Side-chain swaps in a nanobody against a polymerase beta nucleotidyltransferase domain protein

The starting design was a nanobody that lay across a largely helical face of its target, a polymerase beta nucleotidyltransferase domain-containing protein from the Terrabacteria group.

Target sequence: MKNIETIALEVINEYPIKRAAFFGSAARGDMTATSDIDMLVEFLPDTRGILFFSLQIDLEEAFNRTVDLITFDALQHEAKEQFKKNVRQDVRIIYEREN

Starting nanobody: EVQLVESGGGLVQAGDSLRLSCTASGRSFSILNAAWFRQAPGKEREFVSVITWSSGDTDYADSVRGRFSISADSAKNTVYLQMNSLKPEDTAVYYCAVRALEYDDYENRFKANLHWGQGTQVTVSS

This is the structural model for those sequences.
């Protein structure tokens, strides 16, 4: 059984991703069999808008689970301070593009 | 639980226009992006168009660019697809998809969830 990091990286490698992270139970390593996969991503500049949908679709198919996919732009626009704190509390970077 | 309801499909002649609607309803949510996909019989689902709620930015598949137009009414949580100059190859079930930021009562936090509509049939005869 592949671990979730390997699964995510296989999908992410097909996308113009600058960096990606797990958060929540995925980052802590305490997921249950029915846990959502919580992910934060940053696309490269000028990325086509459909890629938000395509990535979430492909990740959900690869994990066979619901994926909570958040971008840095969406996080910056979120007004709820508790949501921001929850994301920042448990972040584990799994991919960062080298230049 | 965000639910999506599509409408506006039908049987039309080549060259005609149709307007599809998709309305999101639920409690404590904000739409991030909305998109239209389509699936013809025996084919995989394909991207048609997308709009980003906050910026109004749009994008289109090459096969529909210049003929289809996506728009949104944020006050009504509704996304539209105006389909002009329809061709027989546009025949498909059209699905709206919405990425929404939603409050999850069980985890006491917001999540970015993907939702799909039920689909509406568009049939374009020659």
């Amino acid at each position: 059984m592949k671990n979730i990091e390997t699964i995510a990286l296989e999908v992410i490698n097909e996308y113009p991703i600058k960096r990606a992270a797990f958060f929540g139970s995925a980052a802590r390593g305490d997921m249950t069999a029915t846990s959502d996969i919580d992910m934060l991503v940053e696309f490269l500049p000028d990325t086509r808008g459909i890629l938000f949908f395509s990535l979430q679709i492909d990740l959900e198919e690869a994990f066979n689970r619901t994926v909570d996919l958040i971008t840095f732009d969406a996080l910056q626009h979120e007004a709820k301070e508790q949501f921001k704190k929850n994301v920042r509390q448990d972040v584990r970077i799994i991919y960062e593009r080298e230049n | 639980e965000v639910q999506l309801v599509e409408s506006g499909g039908g049987l039309v002649q080549a060259g005609d226009s149709l307007r599809l609607s998709c309305t999101a309803s639920g409690r404590s949510f904000s739409i991030l992006n909305a998109a239209w996909f389509r699936q013809a019989p025996g084919k995989e689902r394909e991207f048609v168009s997308v709009i980003t709620w906050s910026s109004g930015d749009t994008d289109y598949a090459d096969s529909v660019r210049g003929r289809f137009s996506i728009s949104a009414d944020s006050a009504k949580n509704t996304v539209y697809l105006q389909m002009n100059s329809l061709k027989p190859e546009d025949t498909a079930v059209y699905y709206c998809a919405v990425r929404a930021l939603e409050y999850d009562d069980y985890e006491n936090r917001f999540k970015a969830n993907l939702h799909w509509g039920q689909g509406t049939q568009v049939t374009v005869s020659s």

Residues are numbered sequentially along each chain, without an antibody numbering scheme. The nanobody's framework and CDR loops surrounded target I50, F53 and I57, while CDR3 also reached the strand residues D38, D68 and L69 and the stretch from E78 to F83. All structures were computed, and each outcome came from comparing modelled interfaces, with nothing measured. Every variant was compared with the parent sequence, the best design up to that point.

The first swap, R99V, replaced a CDR3 arginine that lay against target F52 and F53 and hydrogen bonded to Q56 and the L69 backbone. The variant was predicted to bind far worse. Valine still touched the phenylalanines but made neither hydrogen bond, and binder A112 lost its bond to Q56. Arginine's long stem and polar tip probably served separate needs.

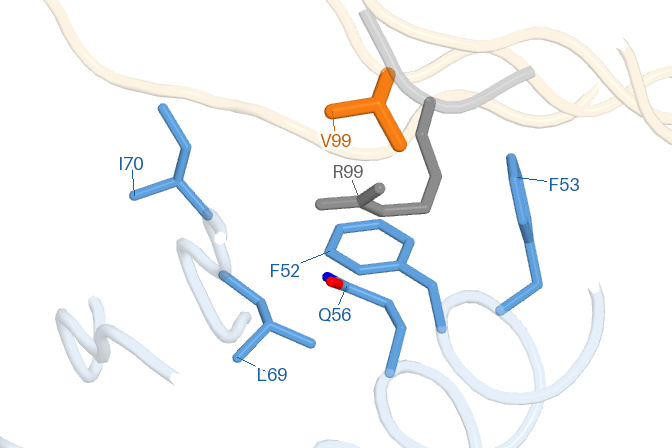
R99V beside target F52, F53, Q56 and L69, with the old side chain gray, the new one orange and target residues blue. These views use one predicted model apiece and draw its polar contacts as dashes; a bond that most other predictions lack is treated as absent in the text.

In CDR3, K111 formed a salt bridge with target D36 and rested against D68. With K111L, predicted binding was essentially unchanged, and lysine stayed. Leucine kept the D68 contact, while binder E107 no longer sat near the like charges of D36 and D38. The salt bridge may have been worth little, or its loss offset by reduced repulsion.

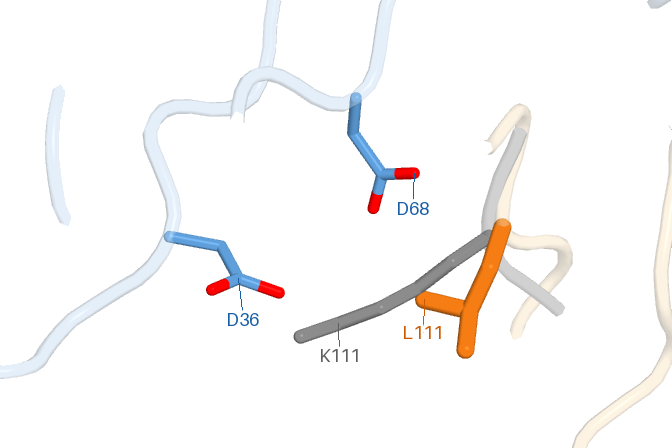
K111L with target D36 and D68.

A35S added a hydroxyl to a CDR1 alanine that touched target F53. It was predicted to impair binding severely. No reliable placement of the nanobody emerged, leaving no contacts to interpret, though a polar group may be costly to bury against that ring.

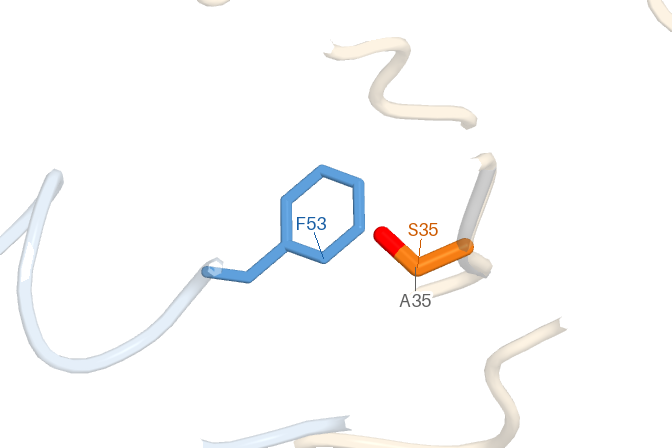
A35S near target F53, laid onto the parent's pose.

A35R put a long, charged side chain at the same contact with F53. Predicted binding was far weaker, and the binding mode was again uncertain. Together, the two swaps suggested a tight, nonpolar site suited to alanine's methyl group.

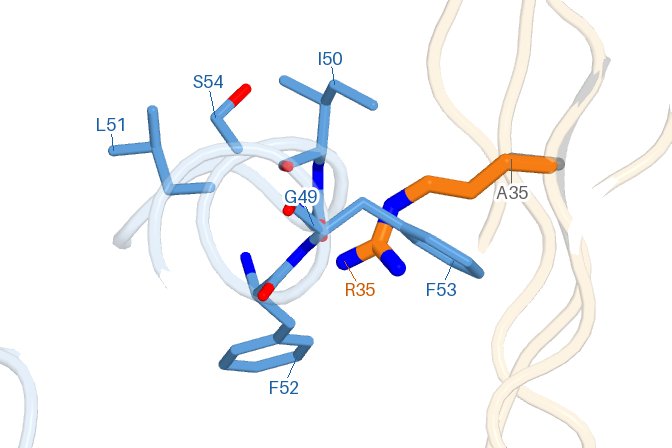
A35R near target G49 through S54, laid onto the parent's pose.

L101H changed a CDR3 leucine that leaned against target E78. The variant was predicted to bind about as well as the parent sequence and was not adopted. Histidine made no consistent contact with the target, so leucine seemed to contribute little in this setting.

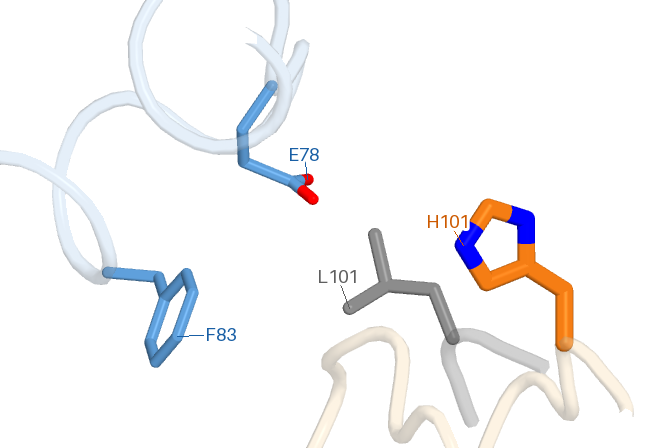
L101H with target E78 and F83.

R99P exchanged the arginine spanning target F52, F53, Q56 and L69 for proline. This swap was predicted to impair binding greatly, and the complex could not be modelled with confidence. Proline lacks arginine's hydrogen-bonding tip and may also have distorted the base of CDR3.

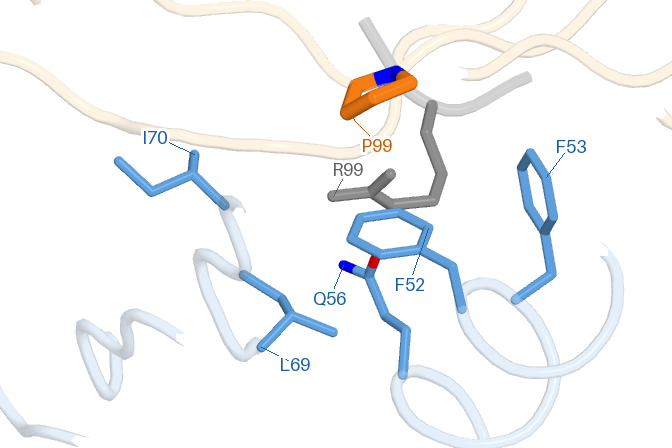
R99P with target F52, F53, Q56, L69 and I70.

F110, in CDR3, lay against target K80 and F83. F110Y left predicted binding about the same, and the parent sequence was retained. Tyrosine touched the same residues, its hydroxyl apparently finding nothing useful to do.

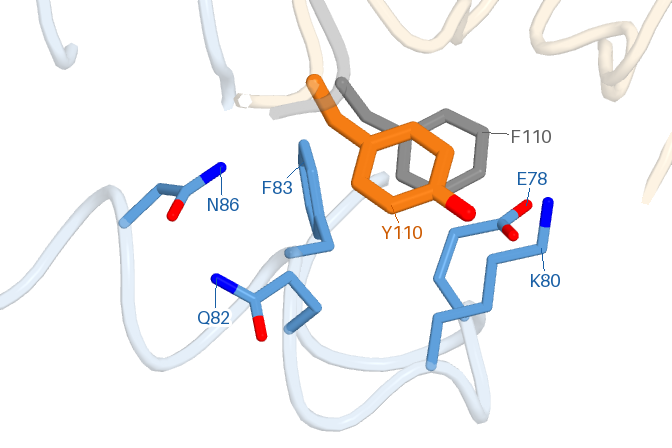
F110Y with target E78, K80, Q82 and F83.

N33E lengthened a CDR1 side chain that contacted target F53 and gave it a negative charge. The variant was predicted to bind better and became the parent sequence. Glutamate reached F52 as well as F53, and binder A112 gained a contact with I70. No salt bridge to the target appeared, so the benefit may have come from the extra methylene covering more aromatic surface.

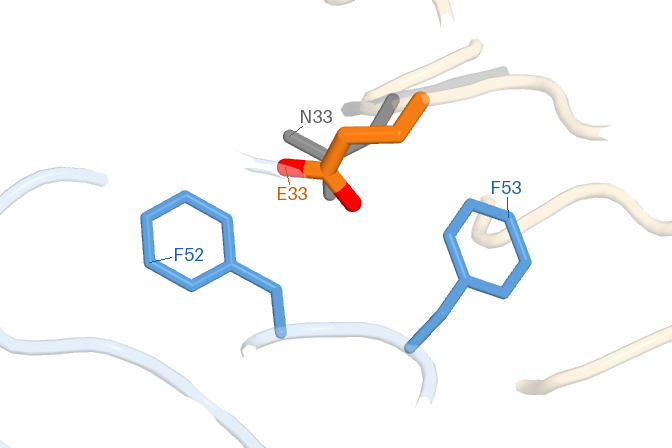
N33E with target F52 and F53.

F110I replaced the ring beside target K80 and F83 with a branched aliphatic side chain. Predicted binding was far stronger, and this swap was carried forward alongside N33E. Isoleucine nestled among I70, A74, E78, A79 and F83, and binder Y103 gained a hydrogen bond to E78. The compact side chain probably fitted a mostly hydrophobic hollow that neither aromatic ring had entered.

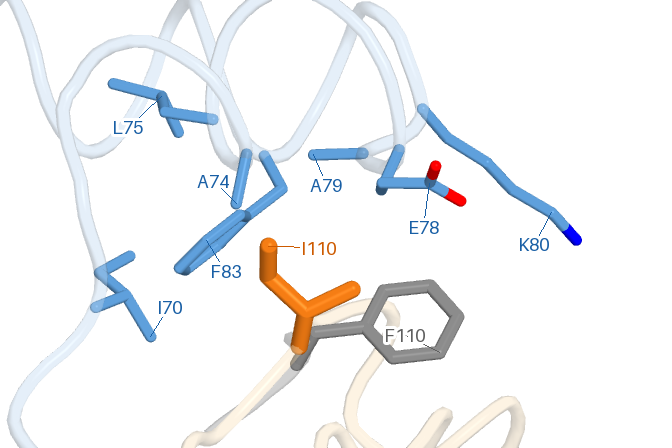
F110I among target I70, A74, E78, A79 and F83.

In this new parent sequence, L101 still touched target E78. L101F was predicted to bind much worse. Phenylalanine extended to I70 and A74, but binder I110 lost its contact with A74 and Y103 its bond to E78. The ring appeared to compete for space that isoleucine already filled well.

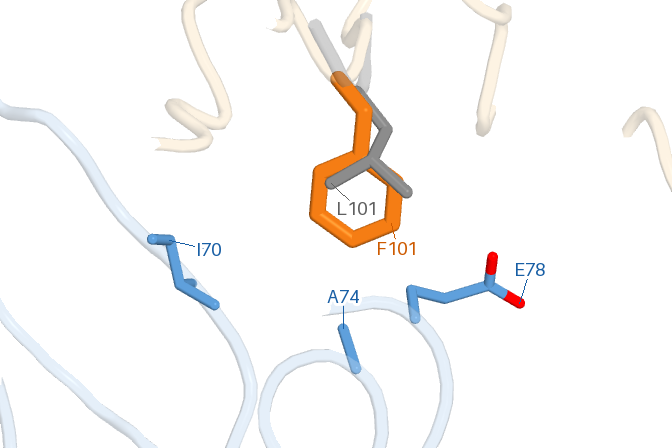
L101F with target I70, A74 and E78.

I110K introduced a charge where isoleucine met target I70, A74, E78, A79 and F83. It was predicted to impair binding sharply. Lysine retained only E78, binder Y103 lost its bond to that residue, and A112 lost its hold on L69 and I70. A charged tip was presumably unsuited to the hollow, even with a glutamate at the rim.

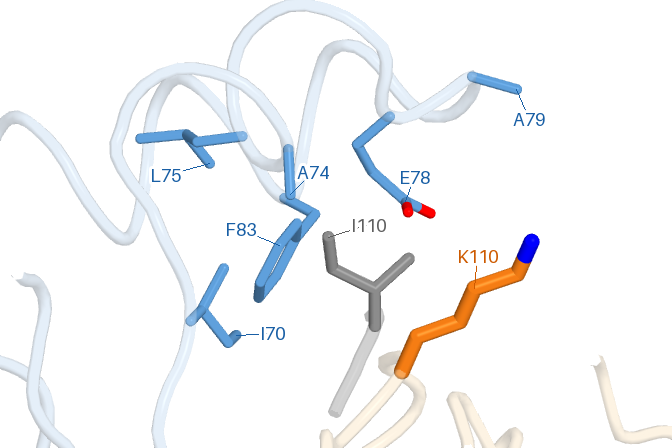
I110K among target I70, A74, E78, A79 and F83.

A112R enlarged a CDR3 alanine that touched target I70 and used its backbone to hydrogen bond with Q56, D68 and the L69 backbone. Predicted binding fell a long way. The Q56, D68 and I70 contacts survived, but the pairing with L69 disappeared, as did the contacts of binder L101 and Y103 with E78. Arginine's bulk probably shifted the loop, and a new salt bridge from binder R45 to target E61 did not compensate.

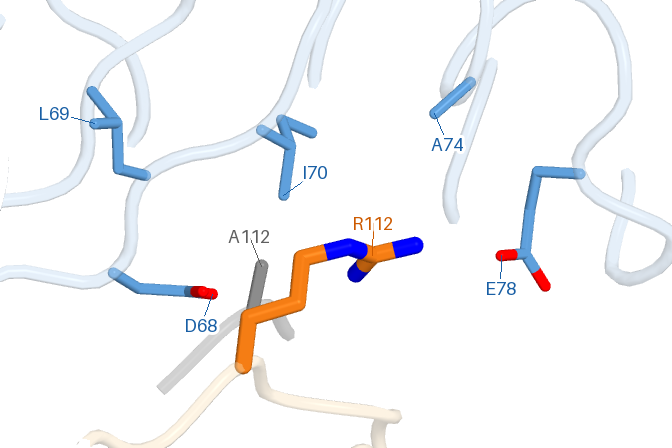
A112R with target D68, L69, I70, A74 and E78.

R109, also in CDR3, formed salt bridges with target D38 and D68 and by now lay against F83. The R109A variant was predicted to bind far worse. Alanine only grazed F83, and neighboring I110 lost contact with I70 and A74. The salt bridges likely both attracted the target and held isoleucine in place.

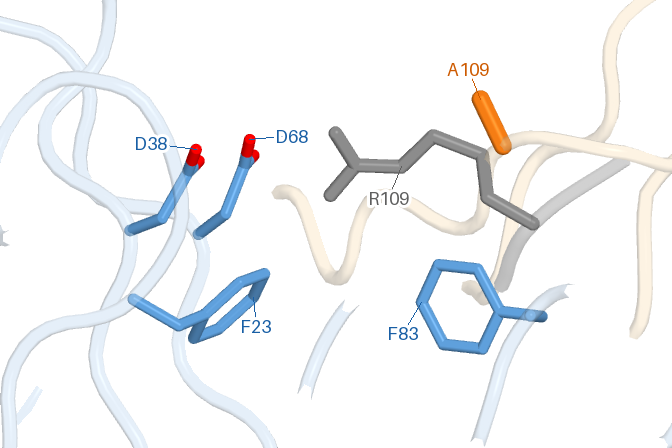
R109A with target F23, D38, D68 and F83.

L101Y placed a tyrosine where leucine met target E78. Predicted binding was weaker. Tyrosine reached I70 and A74 and hydrogen bonded to T71, but binder I110 and Y103 both lost their contacts with E78. As with phenylalanine, a large ring seemed to disturb its neighbors, although the added hydrogen bond may explain the smaller penalty.

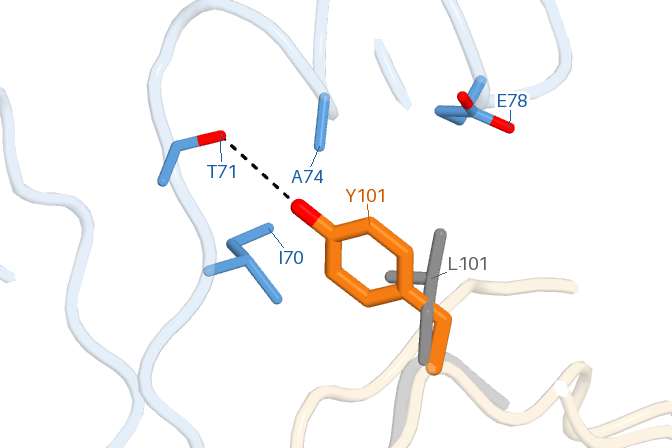
L101Y with target I70, T71, A74 and E78.

A97L enlarged an alanine at the start of CDR3 that touched target F53. The swap was predicted to impair binding heavily. Leucine still touched F53, and binder Y103 lost its bond to E78. The contacts did not clearly account for so large a drop, though crowding around F53 was plausible.

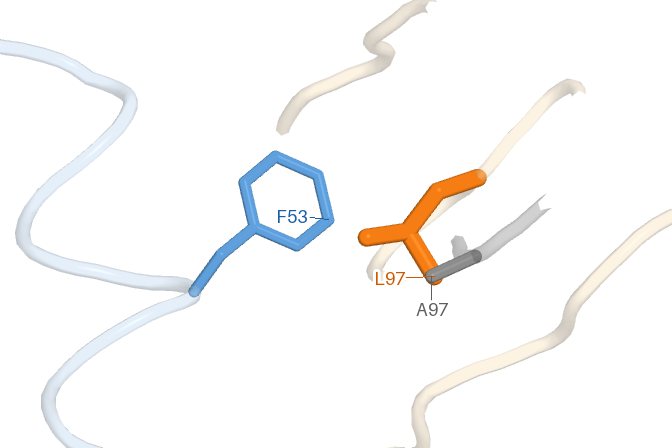
A97L with target F53.

Y103E replaced the CDR3 tyrosine that hydrogen bonded to target E78. This variant was predicted to bind worse. Glutamate instead bonded to the K80 backbone and touched F83. It could not stand in for tyrosine as a donor to E78, and their like charges may have repelled.

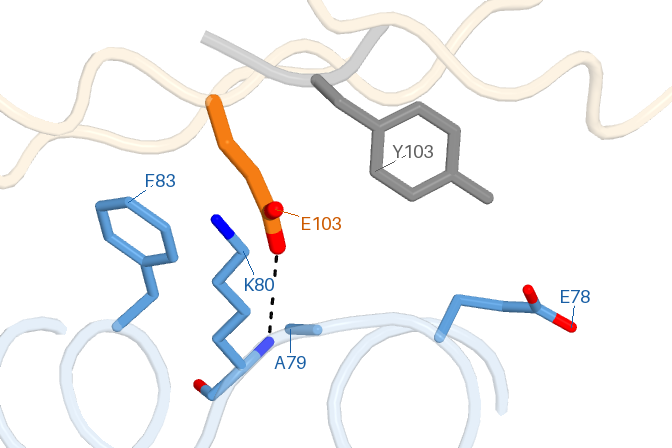
Y103E with target E78, A79, K80 and F83.

R99S put a short polar residue in place of the arginine contacting target F52, F53, Q56 and L69. Predicted binding was much weaker. Serine touched both rings but made neither hydrogen bond, and binder E33 lost contact with F52. Taken with valine and proline, this suggested that the site needed both length and a hydrogen-bond donor.

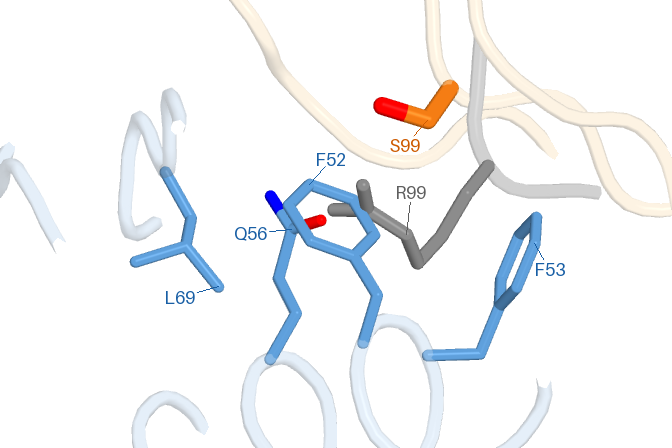
R99S with target F52, F53, Q56 and L69.

The best design overall carried N33E and F110I. Its interface was modelled with confidence, and it was predicted to bind far better than the starting nanobody.

Final sequence: EVQLVESGGGLVQAGDSLRLSCTASGRSFSILEAAWFRQAPGKEREFVSVITWSSGDTDYADSVRGRFSISADSAKNTVYLQMNSLKPEDTAVYYCAVRALEYDDYENRIKANLHWGQGTQVTVSS

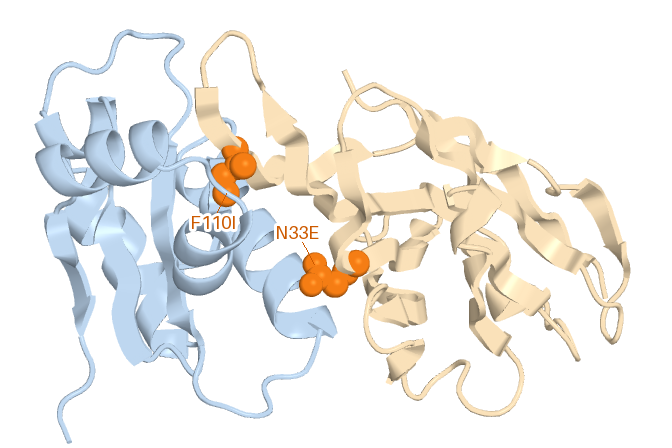
The final complex, with the target pale blue, the nanobody pale orange and the swapped side chains, E33 and I110, as orange spheres.

For this target, the predictions favored a close fit around F52 and F53, with alanines at binder positions 35 and 97, glutamate at 33, and an arginine at 99 able to reach Q56 and the L69 backbone. They favored isoleucine at 110 for the hollow lined by target I70, A74, A79 and F83, flanked by arginine at 109 for D38 and D68 and a small residue at 112 that let the backbone pair with L69. Tyrosine was preferred to glutamate at 103, beside target E78, while position 111 tolerated the loss of its charge. The changes to avoid were added bulk at 35, 97 or 112, a polar group at 35, a charge at 110, shortening either arginine, and large rings at 101 once isoleucine occupied the hollow.